User: The target is a GIY-YIG catalytic domain-containing protein from Eubacteriales, possibly just one domain of it: MKDKKSKKALRAQYEERTITGGVYVIRNTQSGQILLESTTDLTGSRNRFDFARKTGAGVNLKLQRDWSHLGGDQFEFEVLETLDKSETQTGEAFAEDLEVLEEFWQEKLKDAYFY
The starting antibody Fv, numbered sequentially along each chain: VH: QVQLQESGPGLVAPSQSLSITCTVSGFLLNGYSMNWVRQPPGKGLEWLGMIFNPIYTEYNSALKSRLSISKDNSKSQVFLKMNSLHTDDTARYYCARTKILVLVYWGQGTTVTVSS VL: DIVLTQSPASLSASVGETVTITCRASGNIRNALAWYQQKQGKSPQLLVYYGNKLADGVPSRFSGSGSGTQYSLKINSLQPDDFGSYYCQHASSTSTFGGGTKLEIK

The predicted pose of the binder on its target:
């Protein structure tokens, strides 16, 4: 009984330590204009977006004018691609991979209306 | 641990439709791009298409009139459908997950033979 | 619309030799070029991405180089396990593979 609970707790702790980055867009649903960014901490970026929606505080600088006029409810956060960091990968190498991923998505969405 | 497994019909008659399922585990399908690639016997790799988040698809332009890719995130499955089969469609069919836009995780593939 | 021309189509070499495989793109692909190895009877495996970045677990005797429209895969000091097929890939909105290079033991 203790061994099963201990293994479950260890697996959950290990999974919580997985570093997950990615590429996402924040879309102005009125204009269709998007902000495309990469991040080494996808959960953190989503949490910052959610916080800005709820409170109006911490709004991304590029979005602030439209956010003031439209309100946070007119913006959506959409993950385009997720990237997990490997245990053997340095933080610098992980950041470089995310830059590559961002460049691809910029090219993929080259006809979009960017902030 | 990321795993991908293709499941297909094995043998299909010409002019019929092909349906292949890729079942994945070790990751949440929502958040990743998935690809289909085929390889005829003794020949090279041919990219068929991909499905992006949330439901965007891209197809090989030469084949796109016959292809449909879809997914079910709750079942961890990606689907390939190809209509109007020819004997030239005989191949090993792979699903693959992207990492940094390249195909890092591959299934073992499933062989489909199109013959009367 | 990008076409990849991979050369040579086949190559014979001895263990310990150094070989180079090339991939030419019909237009500037901005380093969106990957290299794969496929051993007989196995699924393809990534070797190099973004033109020159080595994938996790790939020995340093493999290297990618090039830019714009011209790319190469170099394999130093060939090992017995290196025989098989090699493919370049352009990963873009319409992905494509090169025709492949079969590397055989001399």
């Amino acid at each position: 009984m203790k061994d099963k609970k201990s293994k479950k707790a260890l697996r959950a702790q290990y999974e919580e330590r997985t570093i997950t980055g990615g590429v996402y867009v924040i879309r102005n649903t009125q204009s269709g204009q998007i902000l495309l960014e990469s991040t080494t901490d996808l959960t953190g970026s989503r949490n910052r977006f959610d916080f800005a929606r709820k409170t109006g505080a911490g709004v991304n600088l590029k979005l602030q004018r439209d956010w003031s006029h439209l309100g946070g409810d007119q913006f959506e956060f959409e993950v385009l691609e997720t990237l997990d960091k490997s245990e053997t990968q340095t933080g610098e190498a992980f950041a470089e991979d995310l830059e590559v991923l961002e460049e691809f998505w910029q090219e993929k969405l080259k006809d979009a209306y960017f902030y | 641990q990321v795993q991908l497994q293709e499941s297909g019909p094995g043998l299909v008659a010409p002019s019929q439709s092909l349906s292949i399922t890729c079942t994945v585990s070790g990751f949440l399908l929502n958040g990743y791009s998935m690809n289909w690639v085929r390889q005829p016997p003794g020949k090279g790799l041919e990219w068929l298409g991909m499905i992006f988040n949330p439901i965007y698809t891209e197809y090989n332009s030469a084949l796109k009139s016959r292809l449909s890719i879809s997914k079910d995130n709750s079942k961890s499955q990606v689907f390939l459908k190809m209509n109007s089969l020819h004997t030239d469609d005989t191949a090993r069919y792979y699903c693959a997950r992207t990492k940094i836009l390249v195909l890092v995780y591959w299934g073992q593939g499933t062989t489909v033979t199109v013959s009367s | 619309d990008i076409v990849l021309t991979q050369s040579p189509a086949s190559l014979s070499a001895s263990v310990g030799e150094t070989v180079t495989i090339t991939c030419r793109a019909s237009g500037n692909i901005r380093n969106a070029l990957a290299w794969y190895q496929q051993k007989q009877g196995k699924s393809p495996q990534l070797l190099v991405y973004y033109g020159n970045k080595l994938a996790d677990g790939v020995p340093s005797r493999f290297s990618g180089s090039g830019s714009g429209t011209q790319y190469s895969l170099k394999i130093n000091s060939l090992q017995p396990d290196d025989f098989g097929s090699y493919y370049c890939q352009h990963a873009s909105s319409t992905s494509t593979f090169g025709g492949g290079t079969k590397l055989e033991i001399k």

Advisor: All structures and outcomes here are computed, so any statement about binding is a prediction, not a measurement.

User: What does VH I100F + VL R30K do?

Advisor: It brings a large predicted loss. In the starting design, VH I100 in CDR-H3 rests against target L83, D97 and V100, where a strand meets a helix, and VL R30 in CDR-L1 forms a salt bridge with target E107. The variant has no reliable pose, so neither swap can be singled out. The start remains the working design.

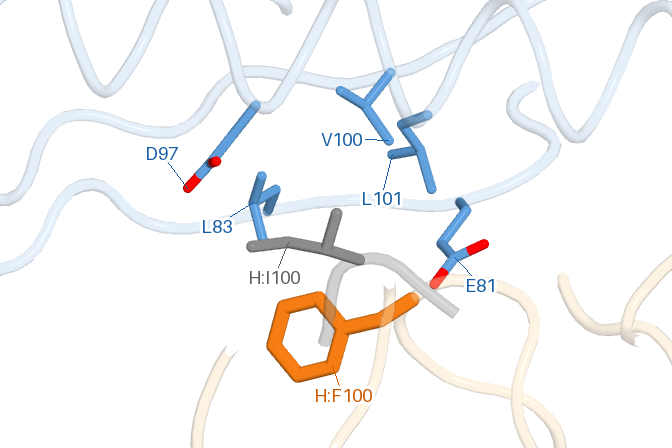
VH I100F near target L83, D97 and V100, with the old side chain gray, the new one orange and target residues blue. Here and below, any dashes link polar atoms that lie close in one sampled model; the discussion ignores those that don't recur across predictions.

User: And VL A32R + S95W?

Advisor: The prediction is essentially unchanged, so neither is kept. Neither position had a steady contact. VL R32 in CDR-L1 now forms salt bridges with E103 and E107 on the target helix, while VL W95 in CDR-L3 finds no partner. Hydrogen bonds to target E81, D97 and E103 disappear elsewhere, perhaps cancelling the benefit.

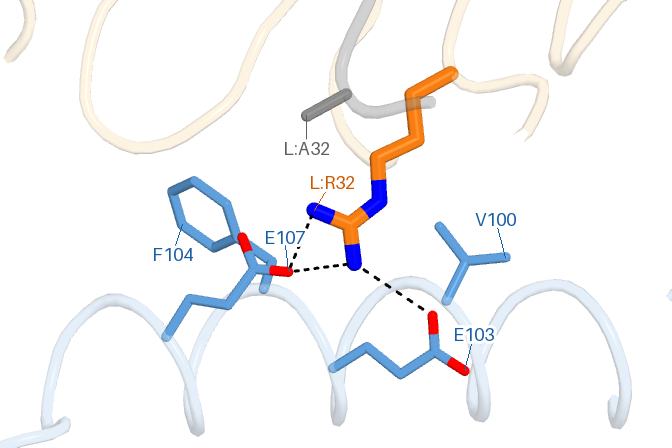
VL A32R beside target E103, F104 and E107.

User: How does VH F52W + N53L + I100F fare?

Advisor: This is a predicted loss, and the working design stands. In CDR-H2, VH F52 lay against target W105 and K108, and VH N53 grazed target V79 and L80. All three swaps add hydrophobic bulk, but without a dependable pose the cause is unclear.

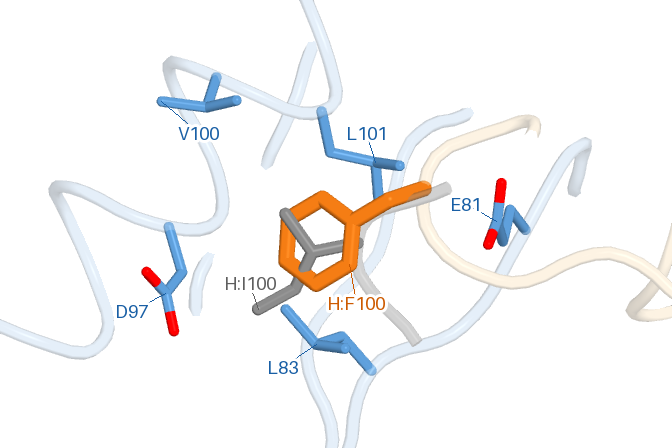
VH I100F with target L83, D97, V100 and L101.

User: What about VH G31T + K99D with VL Y49R + S92Y?

Advisor: The predicted loss is large, with no trustworthy pose, and the set is dropped. VH G31 in CDR-H1 had backbone hydrogen bonds to target T82, and VH K99 in CDR-H3 leaned on target L83. Framework residue VL Y49 hydrogen-bonded to target D97, and VL S92 in CDR-L3 brushed target F104. Aspartate at VH 99 may be repelled by this acidic surface, though any of the swaps could contribute.

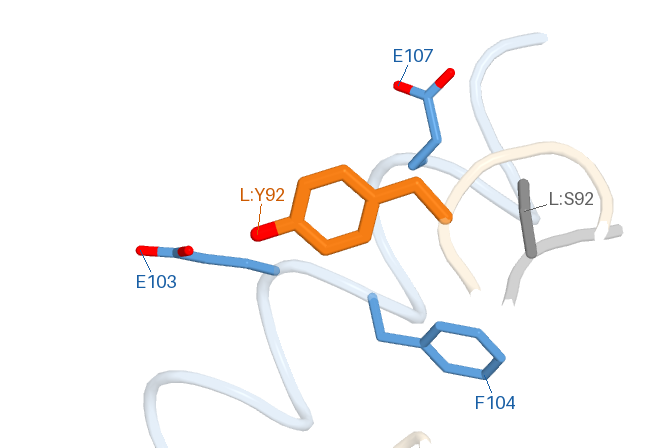
VL S92Y near target E103, F104 and E107.

User: What comes of VH G31D + F52W + P54L + K99R?

Advisor: Neither a predicted gain nor a loss, so the working design stays. VH W52 adds target F104 to its packing. VH R99 keeps target L83, hydrogen-bonds to the D84 backbone and pairs with D97. Against that, VH D31 retains only part of the backbone bonding to target T82, VH L54 loses proline's contact with target E78, and VH T98 releases target E81.

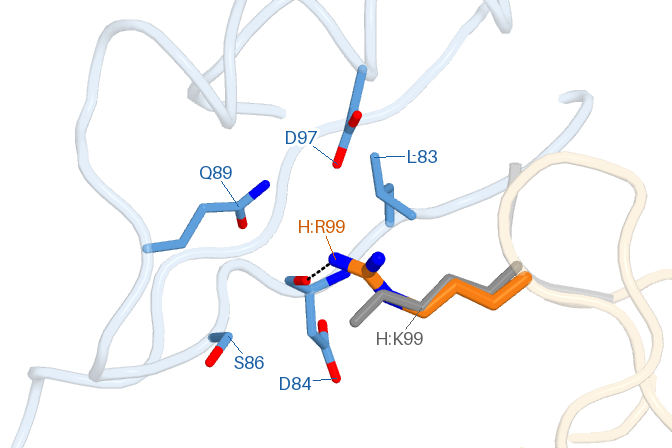
VH K99R among target L83, D84, Q89 and D97.

User: And VH F52W + K99R with VL N52S + S92G?

Advisor: A predicted gain makes this the working design. Where lysine only packed on target L83, VH R99 also bonds to the D84 backbone, Q89 and D97. Arginine's broad, charged tip can serve several oxygen partners at once, a plausible but unisolated source of the gain. VH W52 keeps target W105 and K108, VL S52 in CDR-L2 stays out of contact, and VL G92 only skims the helix.

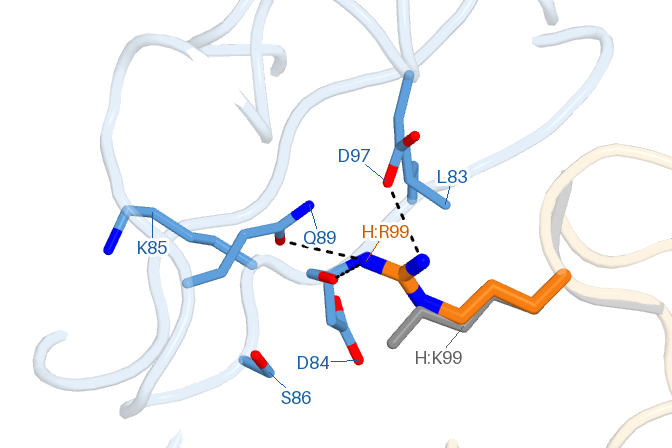
VH K99R with target L83, D84, Q89 and D97.

User: What happens with VH R99D + I100F?

Advisor: A large loss is predicted, and both are discarded. No reliable pose emerges, but aspartate cannot donate arginine's side-chain hydrogen bonds and would bring negative charge near target D84 and D97. The share due to VH F100 is unknown.

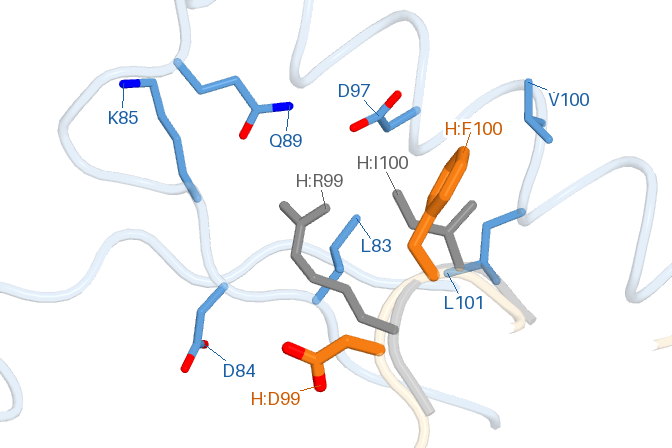
VH R99D + I100F near target L83, D84, Q89 and D97.

User: How about VH Y32F + I100K + L101V with VL D56N?

Advisor: The set is rejected, with a large predicted loss and no dependable pose. VH F32 in CDR-H1 lacks the hydroxyl that bonded to target D84. VH K100 puts charge into a largely hydrophobic site, and VH V101 shortens a side chain that lay on target F104. VL D56 in CDR-L2 only grazed target S86 and T88. The VH swaps are plausible causes, but cannot be separated.

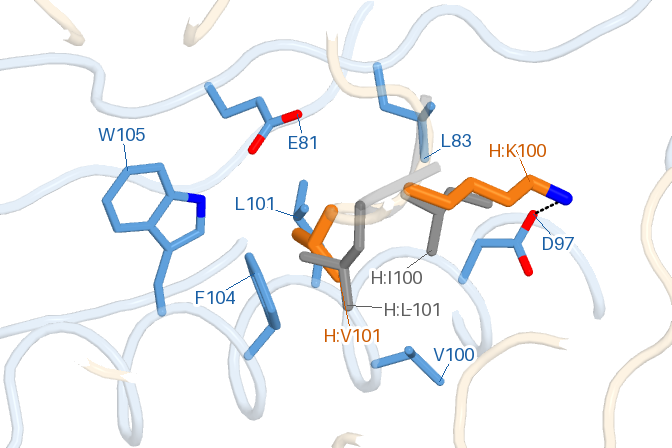
VH I100K + L101V near target L83, V100, L101 and F104.

User: And VH S33A + I100F with VL R30K + S93L?

Advisor: Here too the predicted loss is large, and nothing carries forward. VH S33 in CDR-H1 hydrogen-bonded to target E81, which alanine's side chain cannot do. VL R30 paired with target E107, and VL S93 in CDR-L3 had a backbone hydrogen bond with target K108. With no reliable pose, their fate is uncertain.

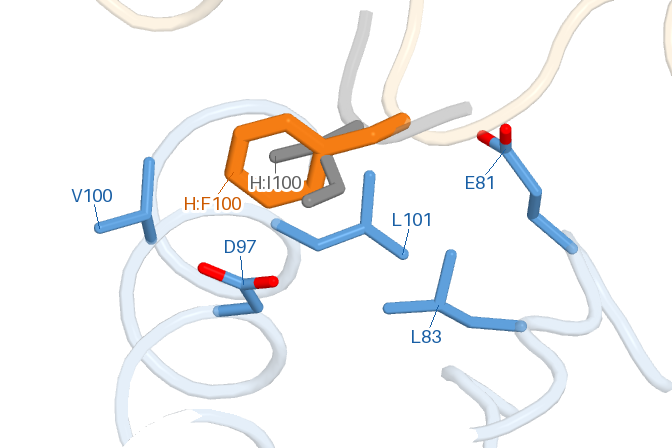
VH I100F beside target E81, L83, D97 and V100.

User: What does VH I100G + VL D56F give?

Advisor: It gives a predicted loss and is set aside. Glycine surrenders the packing on target L83, D97 and V100, leaving only glancing contacts. VL F56 settles against target T88, and VL Y50 and K53 pick up target D97, but these apparently cannot make up for emptying the site at VH 100.

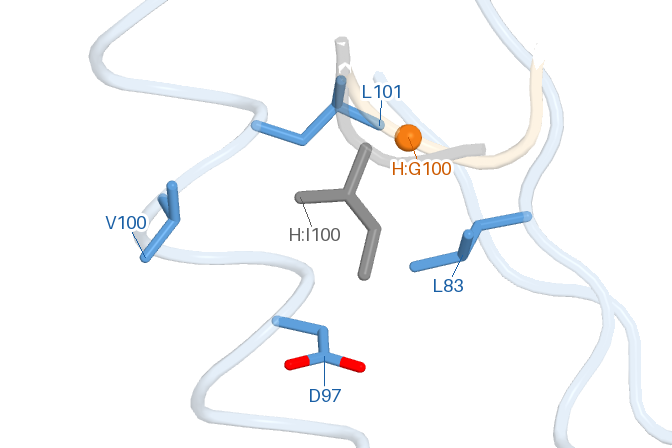
VH I100G with target L83, D97, V100 and L101.

User: What about VH S33T + R99N with VL Y49R + A91L?

Advisor: The working design holds, as this is a predicted loss. VH N99 gives up arginine's polar network and only brushes target L83. VH T33 loses the hydrogen bond to target E81, and VL R49 loses the one to D97, so positive charge alone does not secure a contact. VL L91 in CDR-L3 skims target F104, as alanine did. Bonds to target E81 and E96 also vanish elsewhere.

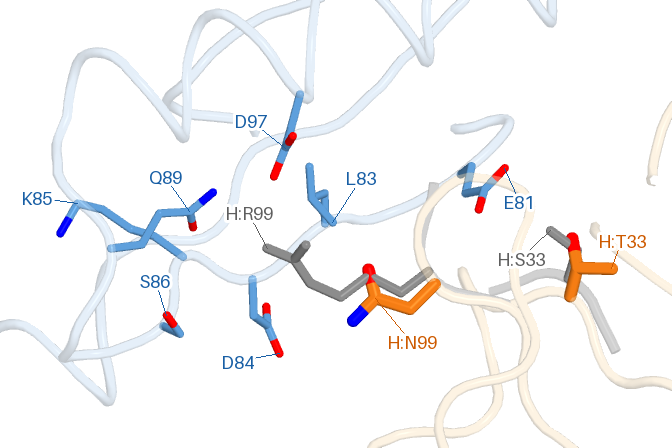
VH R99N + S33T near target E81, L83, D84 and D97.

User: And VL A32R by itself?

Advisor: Alone, it yields a predicted gain and joins the working design. Alanine had no steady contact, whereas arginine lies against target F104 and forms a salt bridge with E107, suiting a helix face that mixes aromatic and acidic groups. VH E58 also pairs with target K108, and VL K53 with D97. The earlier neutral result may reflect VL S95W or the different background.

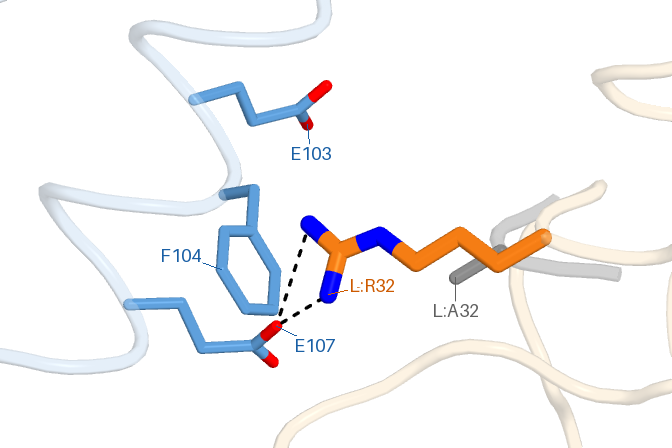
VL A32R with target E103, F104 and E107.

User: How does VH Y56M + I100F + L103M turn out?

Advisor: The result is a predicted gain, and all three are kept. In CDR-H2, VH Y56 made only faint contacts, while flexible methionine packs on target W105 and K108. VH F100 keeps isoleucine's partners and adds target L101. VH M103 in CDR-H3, like leucine, has no steady contact. Elsewhere, contacts form with target D84, T88 and L101, while the salt bridges from VH R99 to target D97 and VL K53 to target E96 lapse. Phenylalanine evidently can fit, so its earlier losses may reflect companion swaps or background.

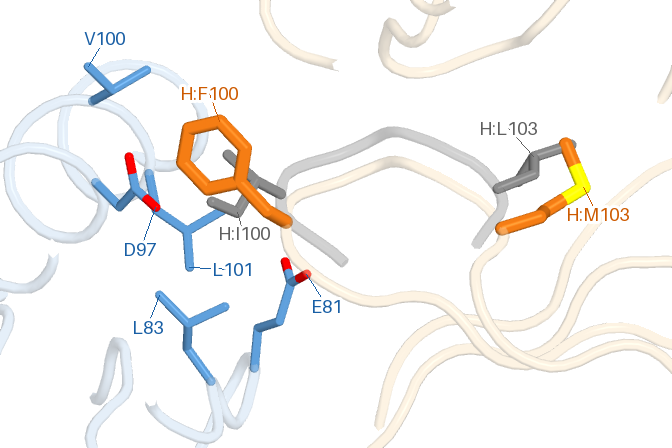
VH I100F + L103M with target L83, D97, V100 and L101.

User: And VH N53L + I55G?

Advisor: This pair enters the working design with a predicted gain. VH N53 touched target L80 and hydrogen-bonded to the V79 backbone; leucine instead packs along V79, L80 and E81. VH 55 has no steady contact either way, though glycine may help CDR-H2 adjust, as VH P54 now meets target L80. Broader packing seems to outweigh contacts lost at target T82 and D84. VH N53L appeared in a losing set earlier, so context may matter.

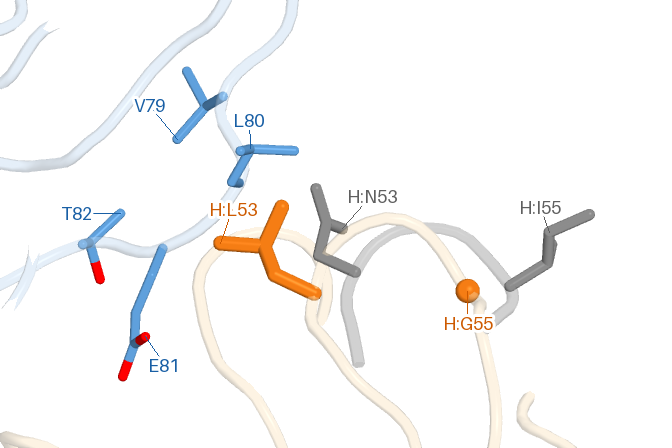
VH N53L + I55G by target V79, L80, E81 and T82, with the old binder laid onto the new pose.

User: What does VH G31N do?

Advisor: The prediction barely moves, and glycine stays. Both residues make a backbone hydrogen bond with target T82, and the added side chain finds no further partner.

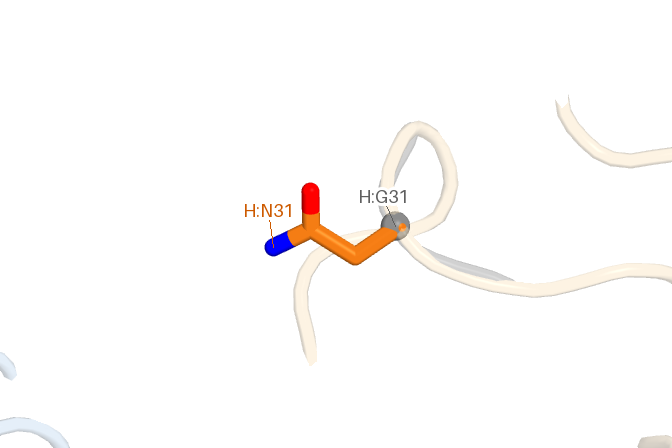
VH G31N, with no target residue close enough to be drawn.

User: Which design is best overall?

Advisor: The working design, a large predicted gain over the start with a confidently modelled interface. It carries VH F52W + N53L + I55G + Y56M + K99R + I100F + L103M and VL A32R + N52S + S92G: VH: QVQLQESGPGLVAPSQSLSITCTVSGFLLNGYSMNWVRQPPGKGLEWLGMIWLPGMTEYNSALKSRLSISKDNSKSQVFLKMNSLHTDDTARYYCARTRFLVMVYWGQGTTVTVSS VL: DIVLTQSPASLSASVGETVTITCRASGNIRNRLAWYQQKQGKSPQLLVYYGSKLADGVPSRFSGSGSGTQYSLKINSLQPDDFGSYYCQHAGSTSTFGGGTKLEIK

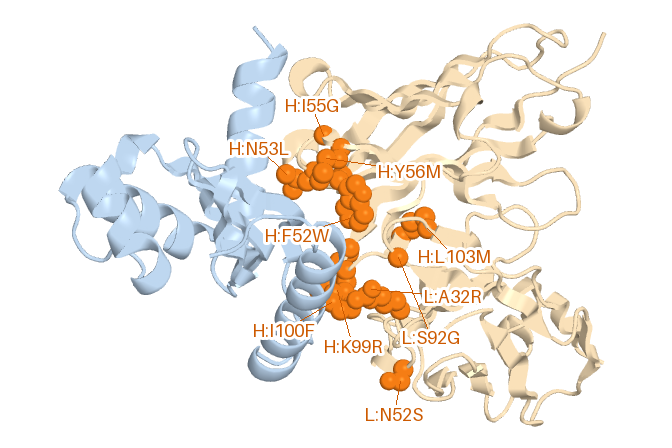
The whole final complex, with the target pale blue, the binder pale orange and side chains that differ from the start as orange spheres.

User: What does this target want from a binder?

Advisor: The predictions favor hydrophobic packing across its strand and helix, bordered by polar partners. VH 100 suits isoleucine or phenylalanine against target L83 and V100, with VH L101 covering target L101 and F104. VH W52 and M56 meet target W105, and VH L53 lies along the strand.

Around that core, they favor arginine at VH 99 for the target's D84 backbone and Q89, and at VL 30 and 32 for target E107. Tyrosines at VH 32 and VL 49 bond to target D84 and D97, while VL K53 pairs with target E96 and D97, and VH E58 with target K108.

The predictions disfavor aspartate or asparagine at VH 99, glycine or lysine at VH 100, and arginine at VL 49, although each appears only alongside other swaps.